Client: The target is a thiamine-binding protein from Oceanidesulfovibrio, and the binder is a nanobody.

Target sequence: MSVILNISIFPLDKGENLGEYVARAMNVIKASGLPYVMGPMGTAIEGASVQEVLELAARCYAELEPDCERVYMMMNVDARKGRTEGLRTKVESVQAKMAGGTA

Starting nanobody: QVQLQESGGGTVQPGGSLKLSCSAAPEPHVIVWGMGWFRQAPGQEREFVAGIRLLLGTTYYADSVKGRFTISRDNAMNAVYLQMNSVKAEDTAVYYCAAAVTLRSRRSASDYAYWGQGTQVTVSS

Folding the sequences together gives this model.
């Protein structure tokens, strides 16, 4: 079972000073021990269950809650039975089809 | 790093009750995602007893203790408890508190990176 969560989380009450808060959330993701890929629009994370990735998302919020009055969190979840290493294999599958389309 | 300190072990009669406690002292940037209790009787491998996810409170039990033992947490004190009721002679063991610093901690000892020193529970008449 492979569950991919894409998450973007940041406070709305801190104006232009978002970097420190995003970094705190990223440190939670790093500390989870789950594989992840940070991108400019969010972070993709792979877990073994929906419950697992949602617990990680909840912990990211809990990190910001004590000193943020309003937090915006966007999430997309893709759960697929029988998949392993989905963060890598999803990209490789598309890349292979791009190359194979010349046949 | 996580330092774990267990307490509450001792001798108890069959059918009696005992409560074990474990406090965790993680370093500032270490997250403890879950805690659990394992036990080891002489000549046997360490076996899972009970575990808890600290944020959401989800609990897990070995079949041999379901209905008799209850794991609970106090997140303000970074502590977990094992309430042992209706104890049996087969519950005699050294009980170890364990902490997981990755999200995937559940029932396997390999899921837990940090361990307490153990506390002896003896069930005898």
């Amino acid at each position: 079972m492979s569950v991919i969560l894409n998450i973007s989380i940041f406070p709305l009450d801190k104006g232009e000073n978002l970097g420190e808060y995003v970094a705190r959330a990223m440190n939670v993701i790093k500390a989870s021990g789950l594989p992840y890929v940070m991108g400019p629009m969010g972070t993709a994370i792979e877990g073994a269950s929906v419950q697992e990735v949602l617990e990680l998302a909840a912990r990211c919020y809990a990190e910001l809650e004590p000193d943020c009055e309003r937090v915006y969190m966007m999430m997309n979840v893709d759960a697929r039975k029988g998949r392993t290493e989905g963060l890598r294999t999803k990209v490789e599958s598309v890349q292979a089809k791009m190359a194979g389309g010349t046949a | 790093q996580v330092q774990l300190q267990e307490s509450g072990g001792g001798t108890v009669q069959p059918g009696g009750s005992l409560k074990l406690s474990c406090s965790a002292a993680p370093e500032p940037h270490v997250i403890v995602w879950g805690m659990g209790w394992f036990r080891q009787a002489p000549g046997q491998e360490r076996e899972f007893v009970a575990g808890i996810r600290l944020l959401l409170g989800t609990t897990y039990y070995a079949d041999s203790v379901k209905g008799r033992f209850t794991i609970s947490r106090d997140n303000a004190m970074n502590a977990v408890y094992l309430q042992m009721n209706s104890v049996k002679a087969e519950d005699t063991a050294v009980y170890y508190c364990a902490a997981a610093v990755t999200l995937r901690s559940r029932r396997s000892a390999s899921d837990y990176a940090y361990w307490g020193q153990g506390t002896q529970v003896t069930v005898s008449s």

Where do they meet?

Consultant: On a mostly helical target surface: V28, A31 and S32, the loop residues G33 and L34, and the stretch from E52 to R59. Numbering is sequential along each chain, not an antibody scheme. Every structure and effect here is computed from a model of the complex, not measured.

Client: The binder's W33, in CDR1, lies against target V28, A31, S32, L56 and R59 and hydrogen-bonds to A31's backbone. Would W33F hurt binding?

Consultant: Yes, it's predicted to hurt badly, with no reliable pose. Phenylalanine is smaller and lacks the indole NH, so it probably can't fill the same space or role.

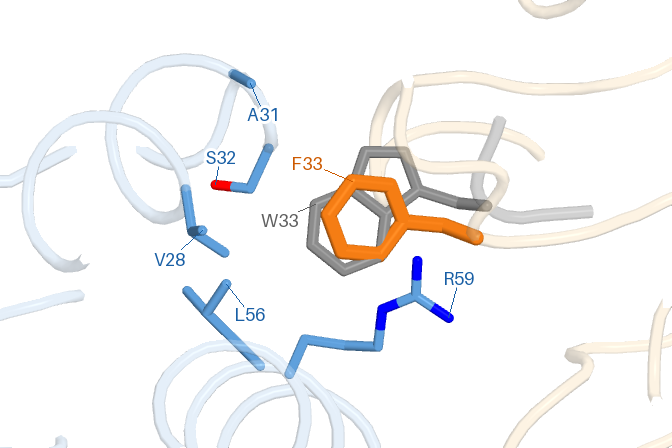
W33F beside target V28, A31, S32, L56 and R59, with the old side chain gray, the new one orange and target residues blue. Only one of the repeated predictions is pictured each time, with dashes for its possible hydrogen bonds; the discussion ignores those that don't recur across predictions.

Client: Binder L103, in CDR3, touches target S32, L34, E52 and E55, and its backbone hydrogen-bonds to S32's. I only have budget for improvements. Does L103A qualify?

Consultant: It doesn't; predicted binding falls sharply, and the placement becomes uncertain. Alanine could still form the backbone bond, so leucine's packing likely matters.

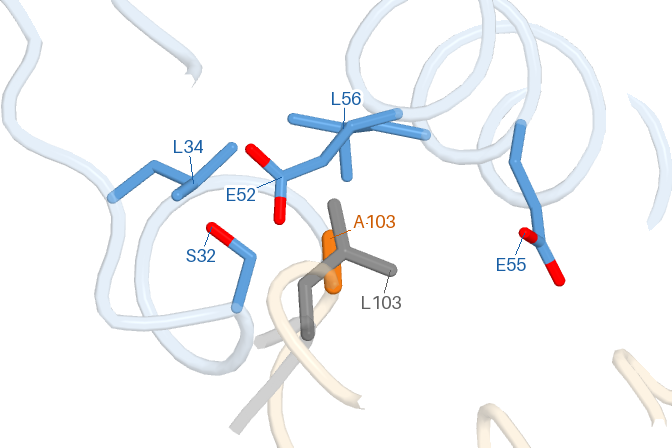
L103A with target S32, L34, E52, E55 and L56.

Client: Binder R53, in CDR2, forms a salt bridge with target E55, while W33 covers the patch around target V28. Is binding preserved with W33L plus R53Y?

Consultant: No, it's predicted to be greatly reduced, without a dependable pose. Losing tryptophan is a plausible cause, but the changes aren't separated. The starting design remains the baseline.

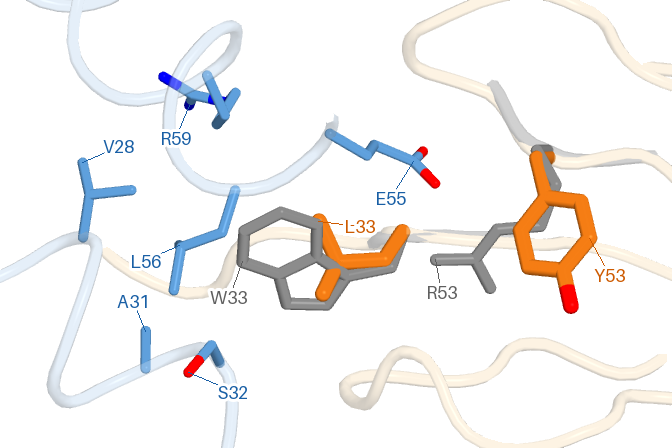
W33L and R53Y laid onto the earlier pose, with target V28, A31, S32, E55, L56 and R59.

Client: Binder T102 rests on target G33. Would T102K hurt, combined with R53Y at that salt bridge?

Consultant: No, the pair should help, actually, and becomes the baseline. Y53 hydrogen-bonds to target E52 and lies against E52 and E55, while K102 bonds to target A31's backbone. Binder L54 and L55 gain backbone hydrogen bonds to E55, and binder L56 meets target L54. Meanwhile, binder I31 loses target V28, and W33 loses its packing and bond with A31. Closer seating of CDR2 may outweigh those losses, though neither change can take sole credit.

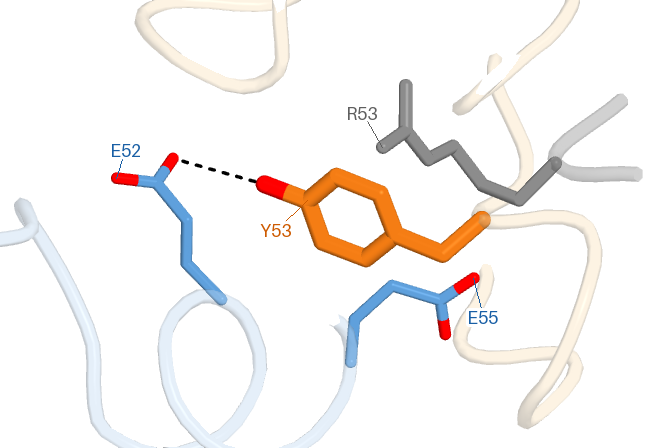
R53Y with target E52 and E55.

Client: Binder L56 now touches target L54, E55 and A58, with a backbone hydrogen bond to E55. Does L56K earn a place in my budget?

Consultant: It doesn't; modelled binding drops steeply, and no trustworthy pose emerges. A charged side chain probably suits the nonpolar surface of target L54 and A58 poorly.

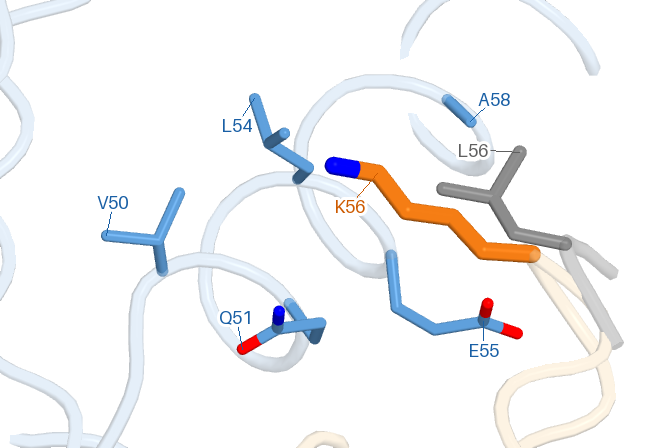
L56K laid onto the earlier pose, with target V50, Q51, L54, E55 and A58.

Client: Binder I31, in CDR1, now leans on target R59. Is binding preserved with I31Q?

Consultant: No, it's predicted to be reduced. Q31 only grazes target A31 and R59. Binder W33 gains contact with A31 and a backbone bond to R59 but loses V28, and binder L54 loses its bond to E55. The polar replacement may shift the nanobody's seating, so I31 stays.

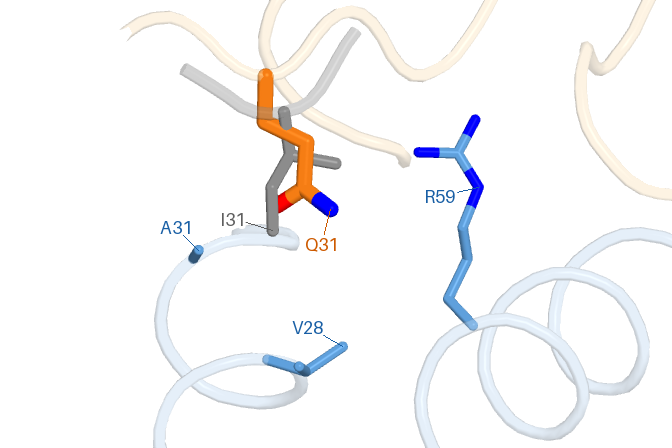
I31Q with target V28, A31 and R59.

Client: Binder G57, in CDR2, just brushes target E55. Would G57K hurt?

Consultant: No, the prediction shows no real effect. Lysine hardly reaches E55 either, so the opposite charges apparently add little. The baseline keeps glycine.

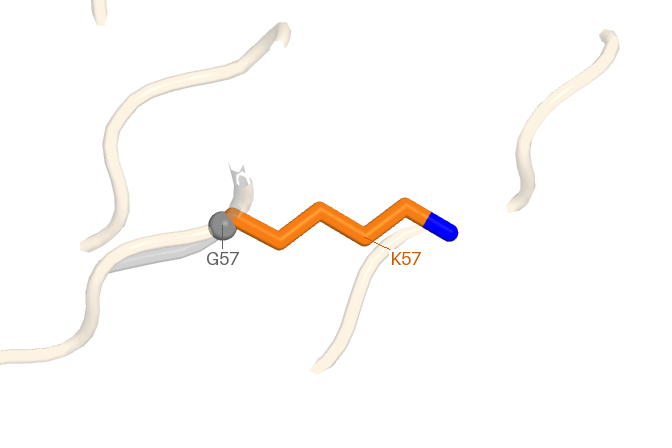
G57K, with no target residue close enough to draw.

Client: Binder A113, in CDR3, has no consistent target contact. Does A113G qualify as an improvement?

Consultant: It doesn't; computed binding is about flat, so A113 stays. Glycine makes no lasting contact either, which probably explains it.

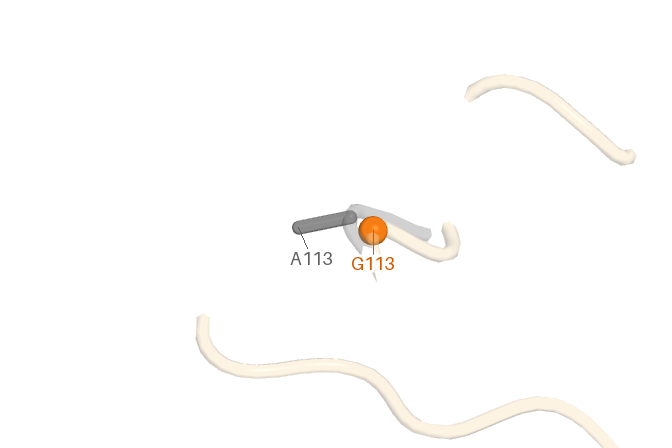
A113G, with no target residue near enough to show.

Client: Binder G57 skims target E55, and L103 nestles among target S32, L34, E52, E55 and L56. Does binding survive G57L with L103F?

Consultant: It's predicted to be far weaker, with no settled pose. Since position 57 tolerates lysine, I suspect the rigid ring fits poorly at 103, but this variant doesn't isolate that.

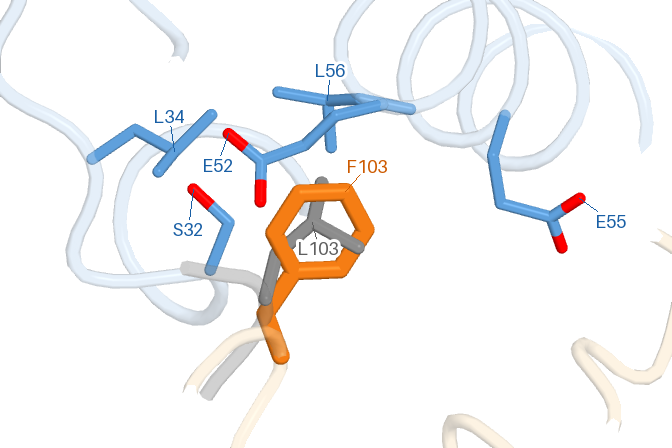
L103F with target S32, L34, E52, E55 and L56.

Client: Binder L54, in CDR2, makes a backbone hydrogen bond to target E55. Would L54R hurt?

Consultant: No, it's expected to help, and it joins the baseline. R54 keeps the same bond, so the contacts don't explain the gain. Positive charge near acidic E55 is one possibility.

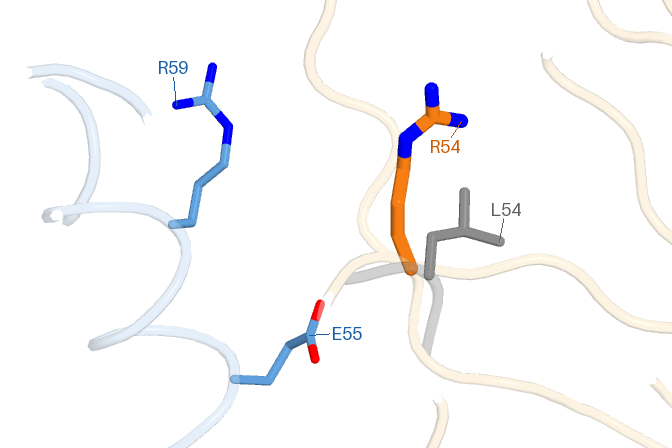
L54R with target E55 and R59.

Client: Binder V101, in CDR3, has only glancing contact with target A31. Is V101E worth my budget?

Consultant: No; predicted binding is roughly level, so V101 stays. Glutamate is just as marginal to A31, and this peripheral position seems to tolerate a charge.

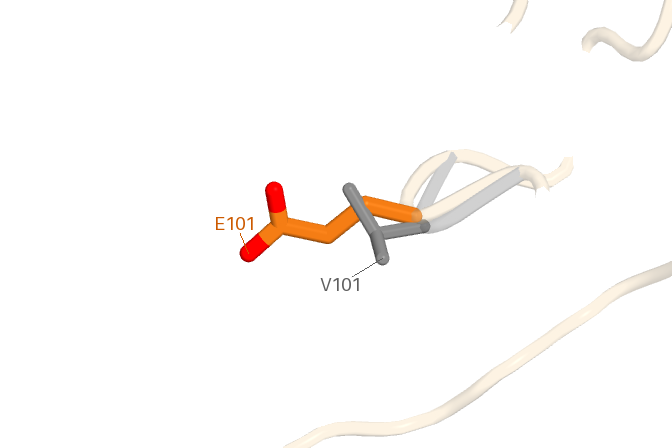
V101E, with no target residue within drawing range.

Client: Binder W33 touches target V28, S32, L56 and R59, and Y53 lies along target Q51, E52 and E55. Is binding preserved with W33K plus Y53H?

Consultant: No, the predicted loss is large, and the pose is unreliable. Burying lysine in place of tryptophan is probably costly, consistent with the other W33 replacements, though histidine may contribute.

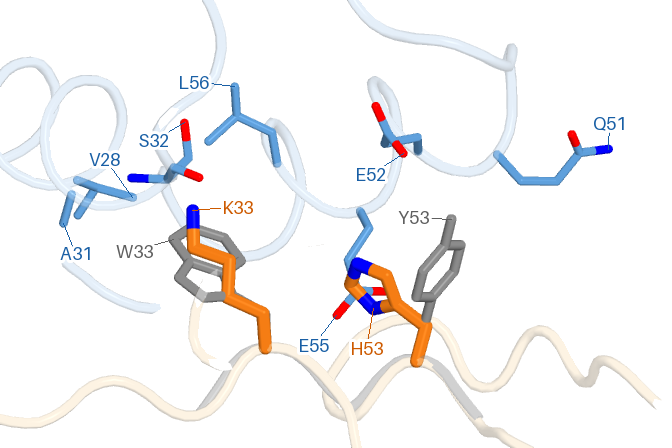
W33K and Y53H laid onto the earlier pose, with target V28, A31, S32, Q51, E52, E55 and L56.

Client: Binder Y53 and L103 both press on target E52 and E55, among their other neighbours. Would Y53A with L103I hurt?

Consultant: Yes, it's predicted to hurt severely, leaving no convincing arrangement. Alanine removes the ring's packing surface, and isoleucine branches nearer the backbone than leucine. Either or both could be responsible.

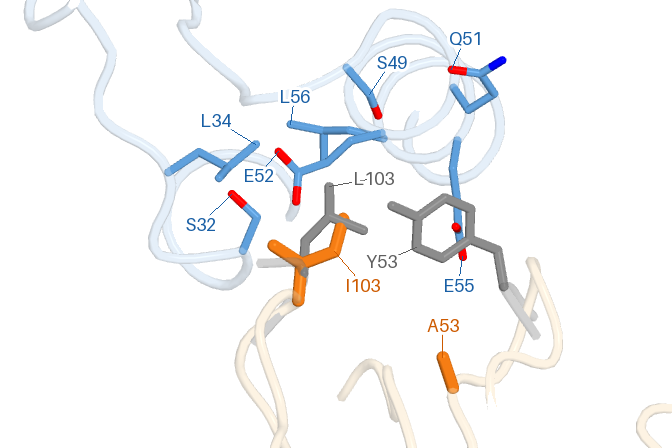
L103I and Y53A with target S32, L34, S49, Q51, E52, E55 and L56.

Client: Binder L55, in CDR2, contacts target A58 and R59 and has a backbone bond to E55. Does L55T qualify for funding?

Consultant: It qualifies; predicted binding goes up, and it enters the baseline. T55 keeps the backbone bond and A58 contact, gives up R59 and adds another hydrogen bond to E55. A small hydroxyl-bearing side chain likely suits that carboxylate.

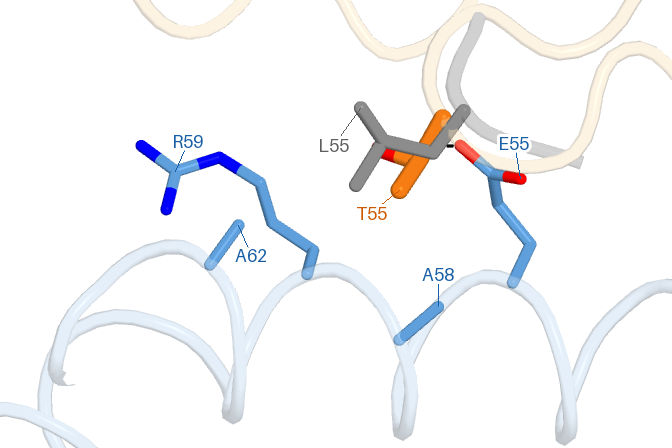
L55T with target E55, A58, R59 and A62.

Client: Binder H29 in CDR1 and R106 in CDR3 make no persistent target contact. Is binding preserved with H29G plus R106L?

Consultant: Preserved and improved, by prediction, so both carry forward. Neither new residue steadily touches the target, so contacts offer no explanation. Loop shape might matter, but the two effects can't be separated.

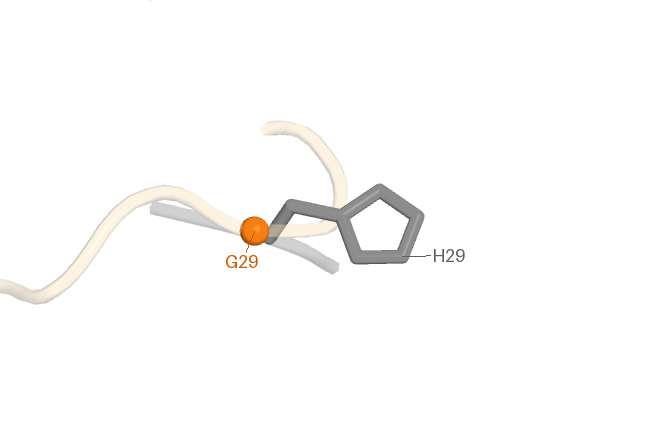
H29G, with no target residue close enough to appear.

Client: Binder L103 still sits among target S32, L34, E52, E55 and L56, backbone-bonded to S32. Would L103Y hurt?

Consultant: Yes, it's predicted to hurt greatly, with no credible pose, so the baseline stands. Variants with smaller, differently branched or aromatic residues here all fare badly, suggesting a close fit to leucine, though only alanine and tyrosine appear as lone changes.

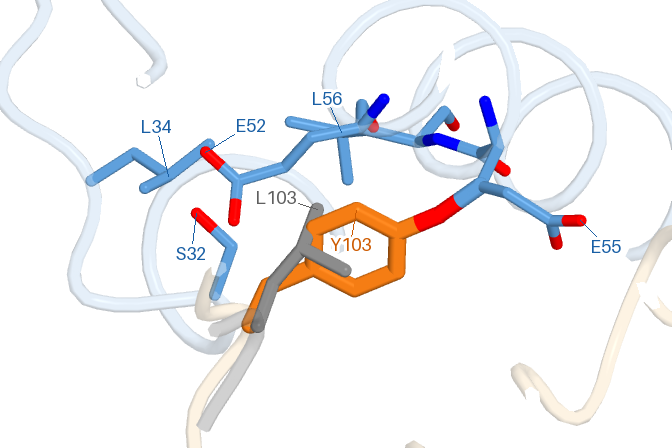
L103Y with target S32, L34, E52, E55 and L56.

Client: Which design is best overall?

Consultant: The one carrying H29G, R53Y, L54R, L55T, T102K and R106L. Its predicted binding is far better than the starting design's, and its interface is modelled with confidence.

Final sequence: QVQLQESGGGTVQPGGSLKLSCSAAPEPGVIVWGMGWFRQAPGQEREFVAGIYRTLGTTYYADSVKGRFTISRDNAMNAVYLQMNSVKAEDTAVYYCAAAVKLRSLRSASDYAYWGQGTQVTVSS

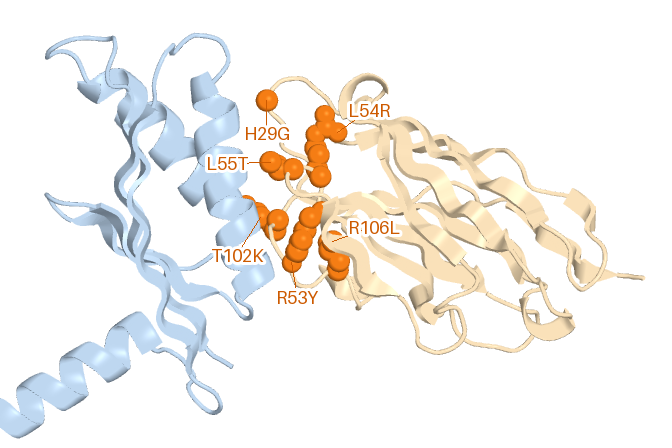
The whole final complex, with the target pale blue, the binder pale orange and side chains that differ from the start as orange spheres.

Client: So what does this target want from a binder?

Consultant: The predictions favor two hydrophobic anchors. One is tryptophan at 33, spread over target V28, A31, S32, L56 and R59. The other is leucine at 103, fitted among target S32, L34, E52, E55 and L56 with a backbone bond to S32.

They also favor a CDR2 gathered around target E55, with backbone hydrogen bonds from binder R54, T55 and L56. That loop offers tyrosine at 53 along target Q51, E52 and E55, a small hydrogen-bonding residue at 55, leucine at 56 against target L54 and A58, and T58 against target Q51.

They argue against replacing either anchor, or putting lysine at binder position 56 or glutamine at 31. Despite the site's glutamates, positive charge is no general remedy: it is favored at binder position 54, neutral at 57 and strongly disfavored at 56.